The target was an NTP pyrophosphohydrolase from Actinomycetes: MDPADEVLDVVDRDDRVVGRAPRGEVYRRGLLHRCVFVLARDAEGRVFVHRRTASKLVFPSHYDMFVGGVLGAGEEYADAALREAGEELGVSGLPAPRPLFKFLYEGPGGGWWSYVHEVRCTLPVAPQASEVDWHTWLPQEELDRRVAGGDWAWVPDGLEAYRRLRAFREGGALPGGGPLPGDGARGGTQPAPGS

The starting design was a 78-residue helical minibinder: SSDAITEEEAKEVNENLEMTELMLPMSLAQPPKSSRLAIKRLEELMAWDERSGFPPDISRRLRAFHAALKTRLAELEQ

Predicted complex (target, then binder):
Amino acid sequence: MDPADEVLDVVDRDDRVVGRAPRGEVYRRGLLHRCVFVLARDAEGRVFVHRRTASKLVFPSHYDMFVGGVLGAGEEYADAALREAGEELGVSGLPAPRPLFKFLYEGPGGGWWSYVHEVRCTLPVAPQASEVDWHTWLPQEELDRRVAGGDWAWVPDGLEAYRRLRAFREGGALPGGGPLPGDGARGGTQPAPGS
Amino acid sequence: SSDAITEEEAKEVNENLEMTELMLPMSLAQPPKSSRLAIKRLEELMAWDERSGFPPDISRRLRAFHAALKTRLAELEQ
């Protein structure tokens, strides 16, 4: 199937489904849609970080600390998070990713609702070599240092999601809300840590 | 010859072009650093095309995106 023909849900600025369109039309018209972002941690709490191949024509050699992708039409965020994490990490049998918060990303050439999740991955990862030319499990402090530094170029939507994740974890939200725009009632939506 | 593009290599180039074209507004809005890396890759592919001959469709699409991206980068550097 041509990727441009994949049908996506089209959403409004409150993340309400208002229609459906082929993915190519979604991008051409700048229609809002849904994506998941999943931060994978190993048993030591290190973060899966990966780099796009130099052969890419969009963000070549850029780093990302999330796996994820677009939701198909009628797909729920939780199902997409599990599916995308398994596909991009190259593993099966992951626990359900824990939802943390969502926000509306608006960047170069498009906008999408971004639901940030976290997953524990103790399985050996095997990302596709055609998509990823480097990956590691990076300690949290080193990841923060690389984000603050200037020598690693980060995929912009992943970078924004990470900065919002750090704010979410550091500041927390008052009862009934997330720390950033979106939904994110922190207390009511944070499941127990998986094992 | 040993420099001729293989079917597998042409498929990979085509897939990268397809994704670029699918997401064209984002592809053209890349920041200057990202755009320079993409332009470098495109110029390497165009040089290879000149030496060995890529499928004409791929050859045309490489040059179209290269021209568009260089124009966009020049605008950003104003």

The site centred on target residues Ser55 to His62, a stretch offering backbone hydrogen bonds and the hydrophobic side chains of Leu57, Val58, Phe59 and Pro60. The binder's first two helices lay against it, the first also reaching target Tyr27, Pro108 and Trp112. All structures and binding outcomes described here were computed, not measured.

Trial 1 introduced p.Asn16Ile/p.Phe65Val into the binder. Asn16, in helix 1, had hydrogen-bonded to the backbone of target Ser55 and touched Leu57, which binder Phe65 grazed from helix 3. The pair scored below the starting design. The binder adopted a different pose, with Ile16 still on target Leu57 but unable to supply the hydrogen bond, and Val65 without a steady partner. Either substitution could have been responsible.

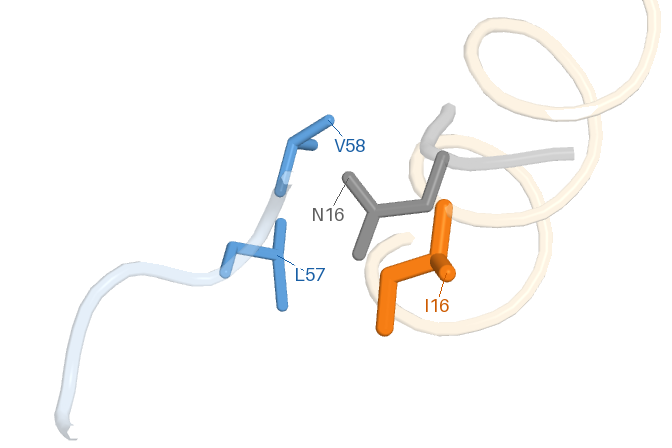
Substitution p.Asn16Ile near target Leu57 and Val58, with the old binder laid onto the new pose (old side chain gray, new orange, target residues blue). These views use one predicted model apiece and draw its polar contacts as dashes; the discussion ignores those that don't recur across predictions.

In trial 2, p.Leu22Asp replaced a helix 1 leucine resting on target Ala4 and Tyr27. The modelled interface deteriorated sharply. No reliable pose emerged, probably because burying a carboxylate against this nonpolar patch was costly.

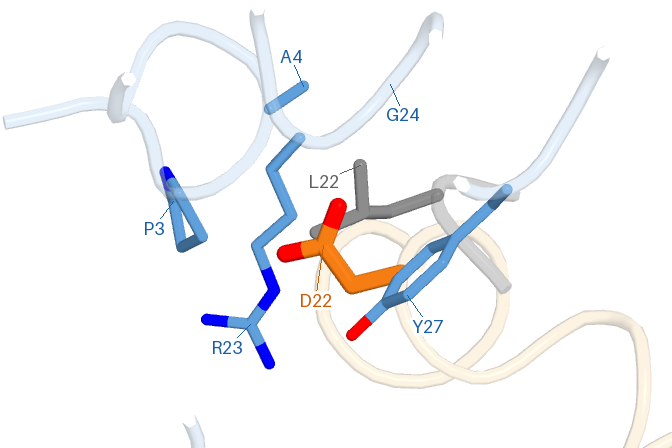
Substitution p.Leu22Asp among target Pro3, Ala4, Arg23, Gly24 and Tyr27.

Trial 3, p.Ala29Leu, enlarged a helix 1 residue facing target Pro108. It was predicted to be deleterious. Leucine reached only the same proline, so the contacts offered no clear explanation.

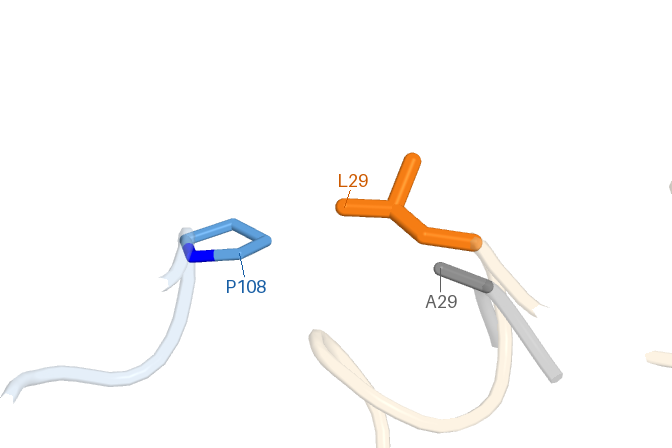
Substitution p.Ala29Leu beside target Pro108, with the old binder laid onto the new pose.

Trial 4 made p.Ser27Ile, where the helix 1 serine had only brushed target Val58. The calculation favored it, and it became the parent sequence. In a shifted pose, Ile27 packed against target Phe59 and binder Met23 reached target Val58. The added hydrophobic contact plausibly outweighed the loss of a hydrogen bond from binder Gln30 to the target backbone.

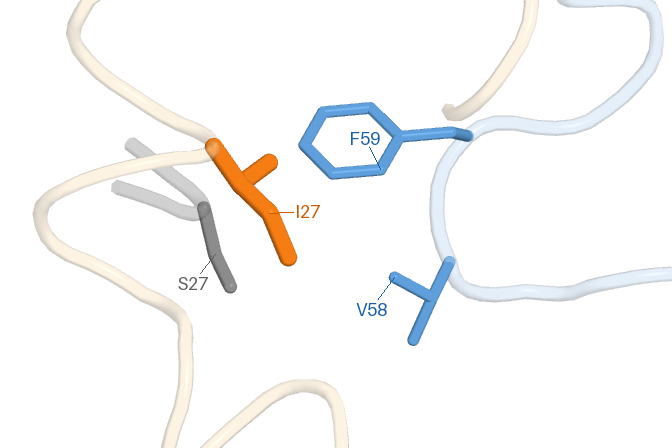
Substitution p.Ser27Ile near target Val58 and Phe59, with the old binder laid onto the new pose.

In trial 5, p.Leu45His altered a helix 2 contact with target Leu57. The variant scored far below the parent sequence. Histidine kept that contact, but binder Met23 and Met26 lost target Val58 and Pro156, respectively. Accommodating the ring may have disturbed the packing, despite new contacts elsewhere.

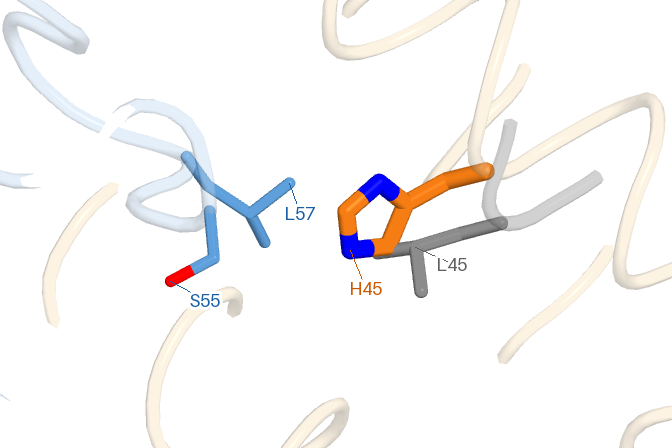
Substitution p.Leu45His beside target Ser55 and Leu57.

Trial 6 combined p.Pro25Met/p.Lys33Asp. Pro25, in helix 1, had sat against target Pro108 and Gly109, while Lys33, in helix 2, had hydrogen-bonded to the backbone of target Asp151. The pair was strongly disfavored. The binder could not be placed confidently, perhaps through loss of the proline's compact fit, repulsion between the aspartates, or both.

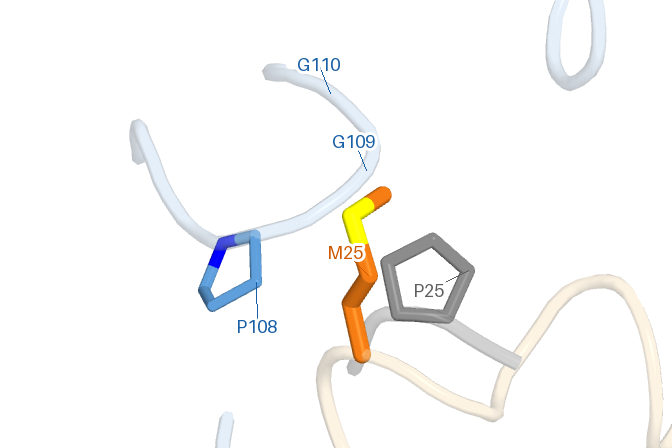
Substitution p.Pro25Met near target Pro108, Gly109 and Gly110, with the variant laid onto the earlier pose.

Trial 7, p.Ser34Asn, replaced the helix 2 serine that hydrogen-bonded to target His62. It was expected to reduce affinity greatly. The pose shifted and asparagine found no lasting partner, suggesting that the bond needed the short reach of a hydroxyl.

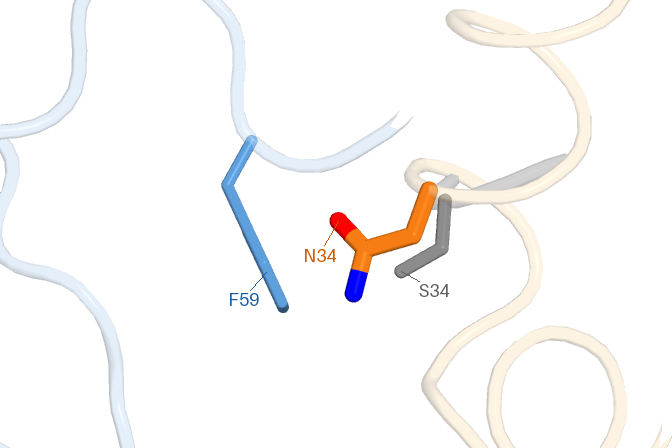
Substitution p.Ser34Asn near target Phe59, with the old binder laid onto the new pose.

In trial 8, p.Met19Val shortened a helix 1 side chain spanning target Pro3 and Tyr27. The modelled interface deteriorated markedly. Valine traded target Pro3 for Val58, and binder Met23 lost target Tyr27. A short, branched residue probably suited both this surface and the helix less well.

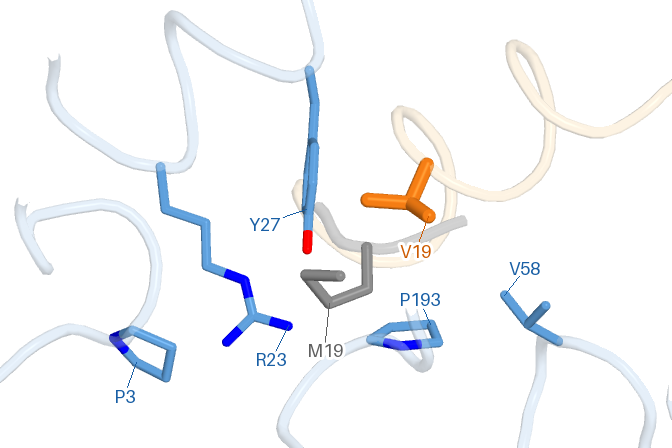
Substitution p.Met19Val among target Pro3, Arg23, Tyr27 and Val58.

Trial 9 tested p.Glu15His, where the helix 1 glutamate had lain against the similarly charged target Asp2. It scored far below the parent sequence. His15 touched target Ala4, while binder Leu22 and Ser34 lost some packing. Relieving the apparent repulsion did not help, and the size of the penalty remained unexplained.

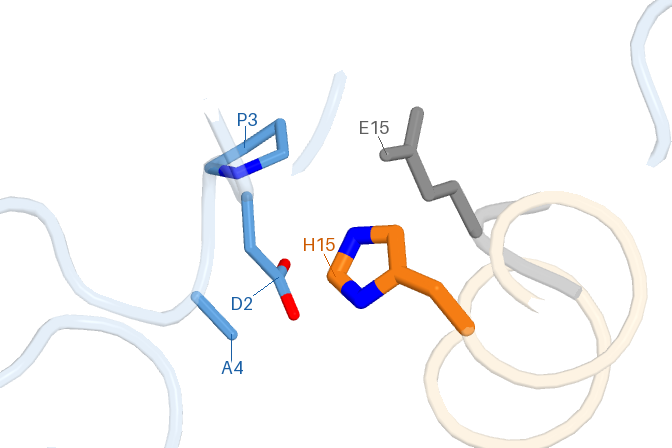
Substitution p.Glu15His beside target Asp2, Pro3 and Ala4.

Trial 10, p.Gln30Gly, removed a side chain that had contacted target Phe59 and Pro156 from the loop after helix 1. The calculation strongly disfavored it. The pose became uncertain, likely because glycine both gave up packing and loosened the loop.

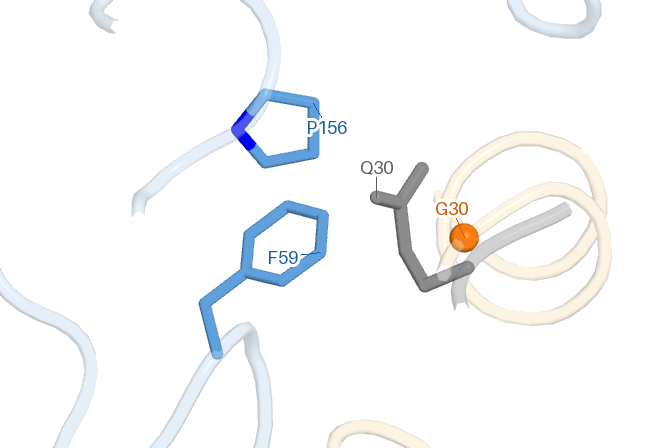
Substitution p.Gln30Gly near target Phe59 and Pro156.

In trial 11, p.Leu42Ala trimmed a helix 2 residue lying against target Leu57. This was predicted to be beneficial and was carried forward. Alanine scarcely reached that leucine, but binder Arg41 and Phe65 now packed against it, as though the smaller residue had let its neighbours settle closer.

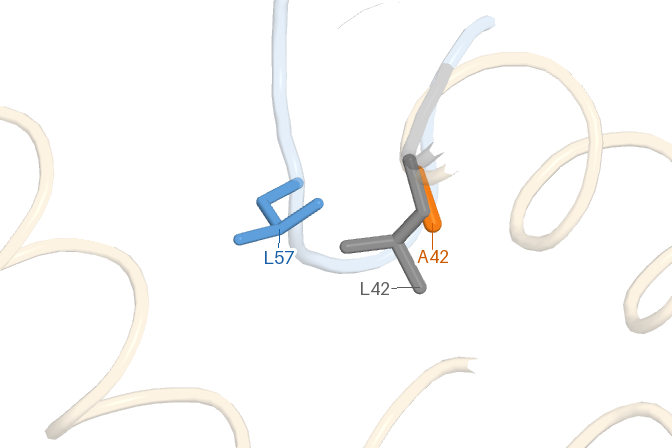
Substitution p.Leu42Ala beside target Leu57.

Trial 12, p.Pro25Ile/p.Ser34His, replaced the proline facing target Pro108 and Gly109 and the serine bonded to target His62. The variant scored far below the new parent sequence. No dependable pose was found. Both positions may have needed compact residues, although the proline was never changed alone.

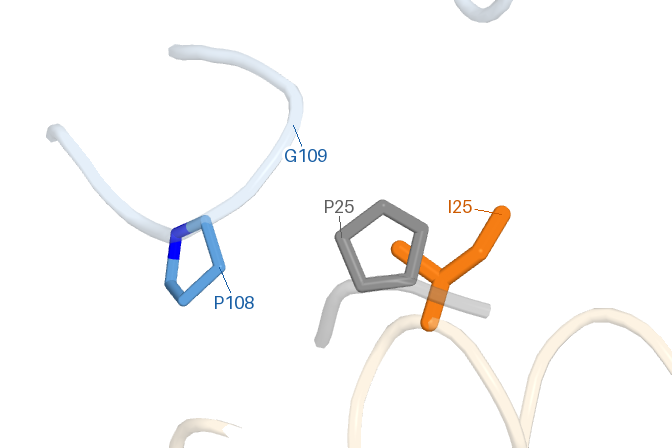
Substitution p.Pro25Ile near target Pro108 and Gly109, with the variant laid onto the earlier pose.

Trial 13 made p.Gln30Ile/p.Ala42Leu, changing the glutamine on target Phe59 and Pro156 and the alanine grazing target Leu57. The modelled interface deteriorated severely. In a shifted pose, Ile30 kept only target Phe59, and the restored leucine hardly met target Leu57. Earlier results at both positions suggested that each could have contributed.

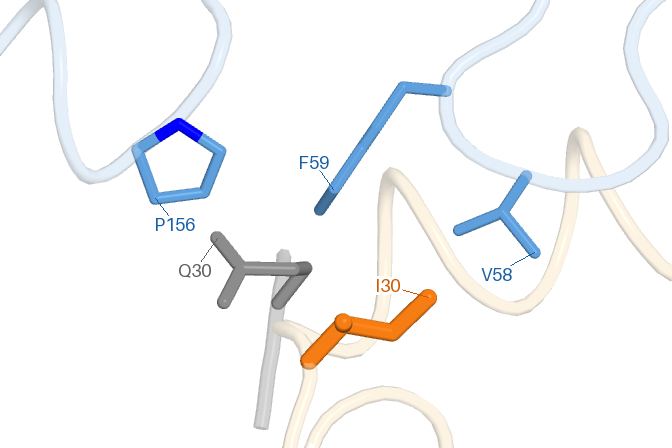
Substitution p.Gln30Ile among target Val58, Phe59 and Pro156.

In trial 14, p.Glu18Lys/p.Phe65Gln reversed a helix 1 charge near target Asp2 and removed the ring touching target Leu57. The pair was expected to reduce affinity. Lys18 formed a salt bridge with target Asp2, whereas Gln65 made no steady contact. The lost hydrophobic packing may have been worth more than the ion pair.

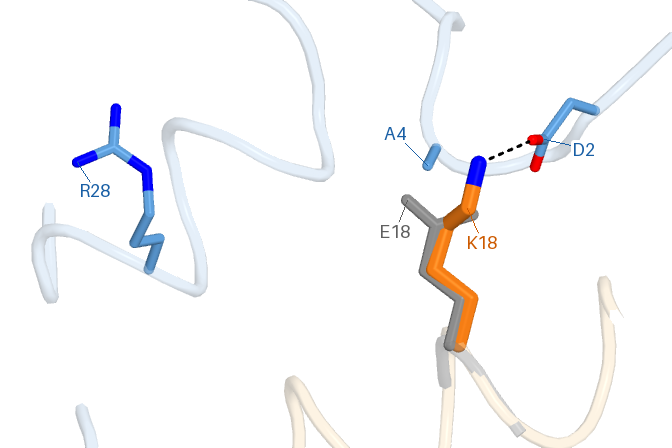
Substitution p.Glu18Lys near target Asp2, Ala4 and Arg28.

Trial 15 placed p.Leu37His/p.Arg41Trp in helix 2. Leu37 had covered target Ser61 and His62, and binder Arg41 had touched target Leu57 and hydrogen-bonded to the Ser55 backbone. The combination was predicted to be highly deleterious. It yielded no trustworthy pose, possibly because two rigid rings crowded this face of the helix.

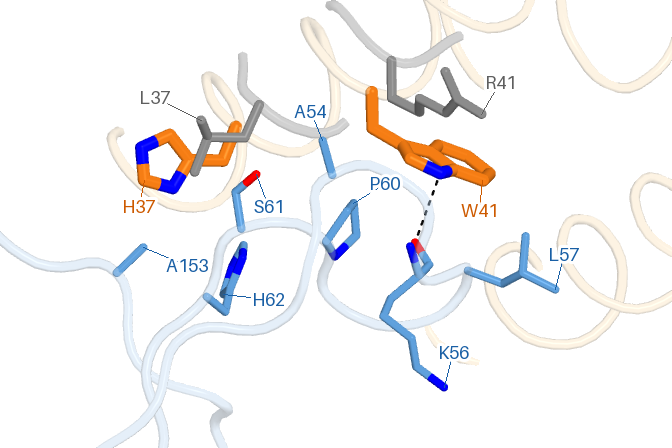
Substitutions p.Leu37His/p.Arg41Trp near target Leu57, Pro60, Ser61 and His62.

Trial 16, p.Thr20Gly/p.Arg41Ala, cut back two residues flanking target Leu57 from helices 1 and 2, removing the arginine's hydrogen bond. The variant scored above the parent sequence and replaced it. Gly20 skimmed target Leu57 and Val58, Ala41 met target Pro60, and binder Asn16 gained hydrogen bonds to the target backbone at Ser55 and Leu57. Less bulk probably let the target loop approach helix 1, though neither substitution could be credited alone.

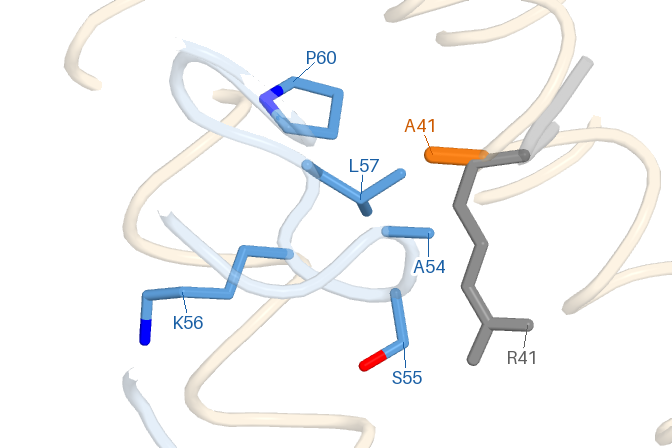
Substitution p.Arg41Ala among target Ala54, Ser55, Lys56, Leu57 and Pro60.

In trial 17, p.Leu45Glu put a charge where leucine had contacted target Leu57. It was predicted to be roughly neutral and was not kept. Glutamate only brushed target Ser55 and Leu57. The leucine thus seemed dispensable here, and histidine's earlier penalty may have reflected its ring or the different parent sequence.

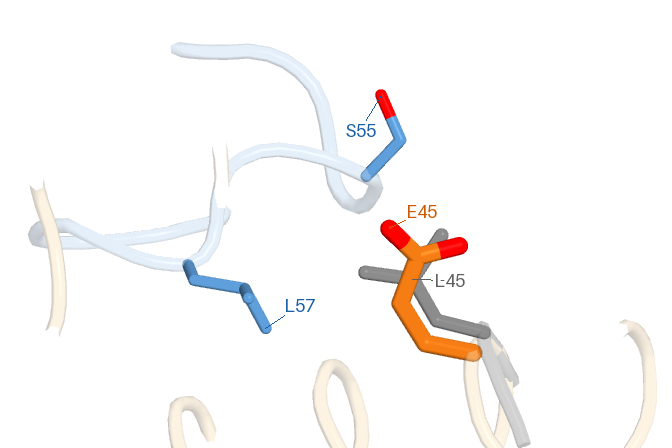
Substitution p.Leu45Glu beside target Ser55 and Leu57.

The best design, p.Thr20Gly/p.Ser27Ile/p.Arg41Ala/p.Leu42Ala, scored far above the start and had a confidently predicted interface: SSDAITEEEAKEVNENLEMGELMLPMILAQPPKSSRLAIKAAEELMAWDERSGFPPDISRRLRAFHAALKTRLAELEQ

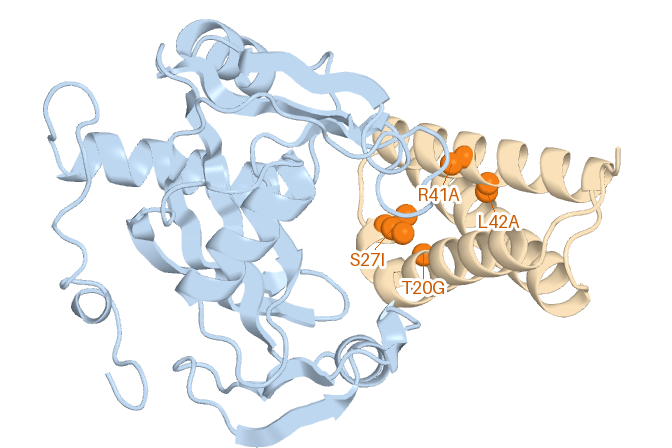
The final complex, with the target pale blue, the binder pale orange and side chains differing from the start as orange spheres.

Overall, the predictions favored a hydrophobic face on binder helix 1, with Met19, Leu22 and Met23 around target Tyr27, and binder Met26 and Ile27 against target Phe59. They favored compact residues at binder positions 25 and 29, opposite target Pro108, and Gln30 bridging target Phe59 and Pro156. The polar anchors were Asn16, bonded to the target backbone, and Ser34, bonded to target His62 alongside binder Leu37. Around target Leu57 and Pro60, the preferred combination was small residues at binder positions 20, 41 and 42, with Leu17 and Phe65 supplying packing. Position 45 accepted leucine or glutamate.

The calculations argued against aspartate at binder position 22, valine at 19, glycine at 30, extra bulk at 29 or 34, and histidine at 15 or 45. Neither variant that removed a like charge near target Asp2 scored above its parent sequence, so close fit appeared to matter more to predicted affinity than charge matching.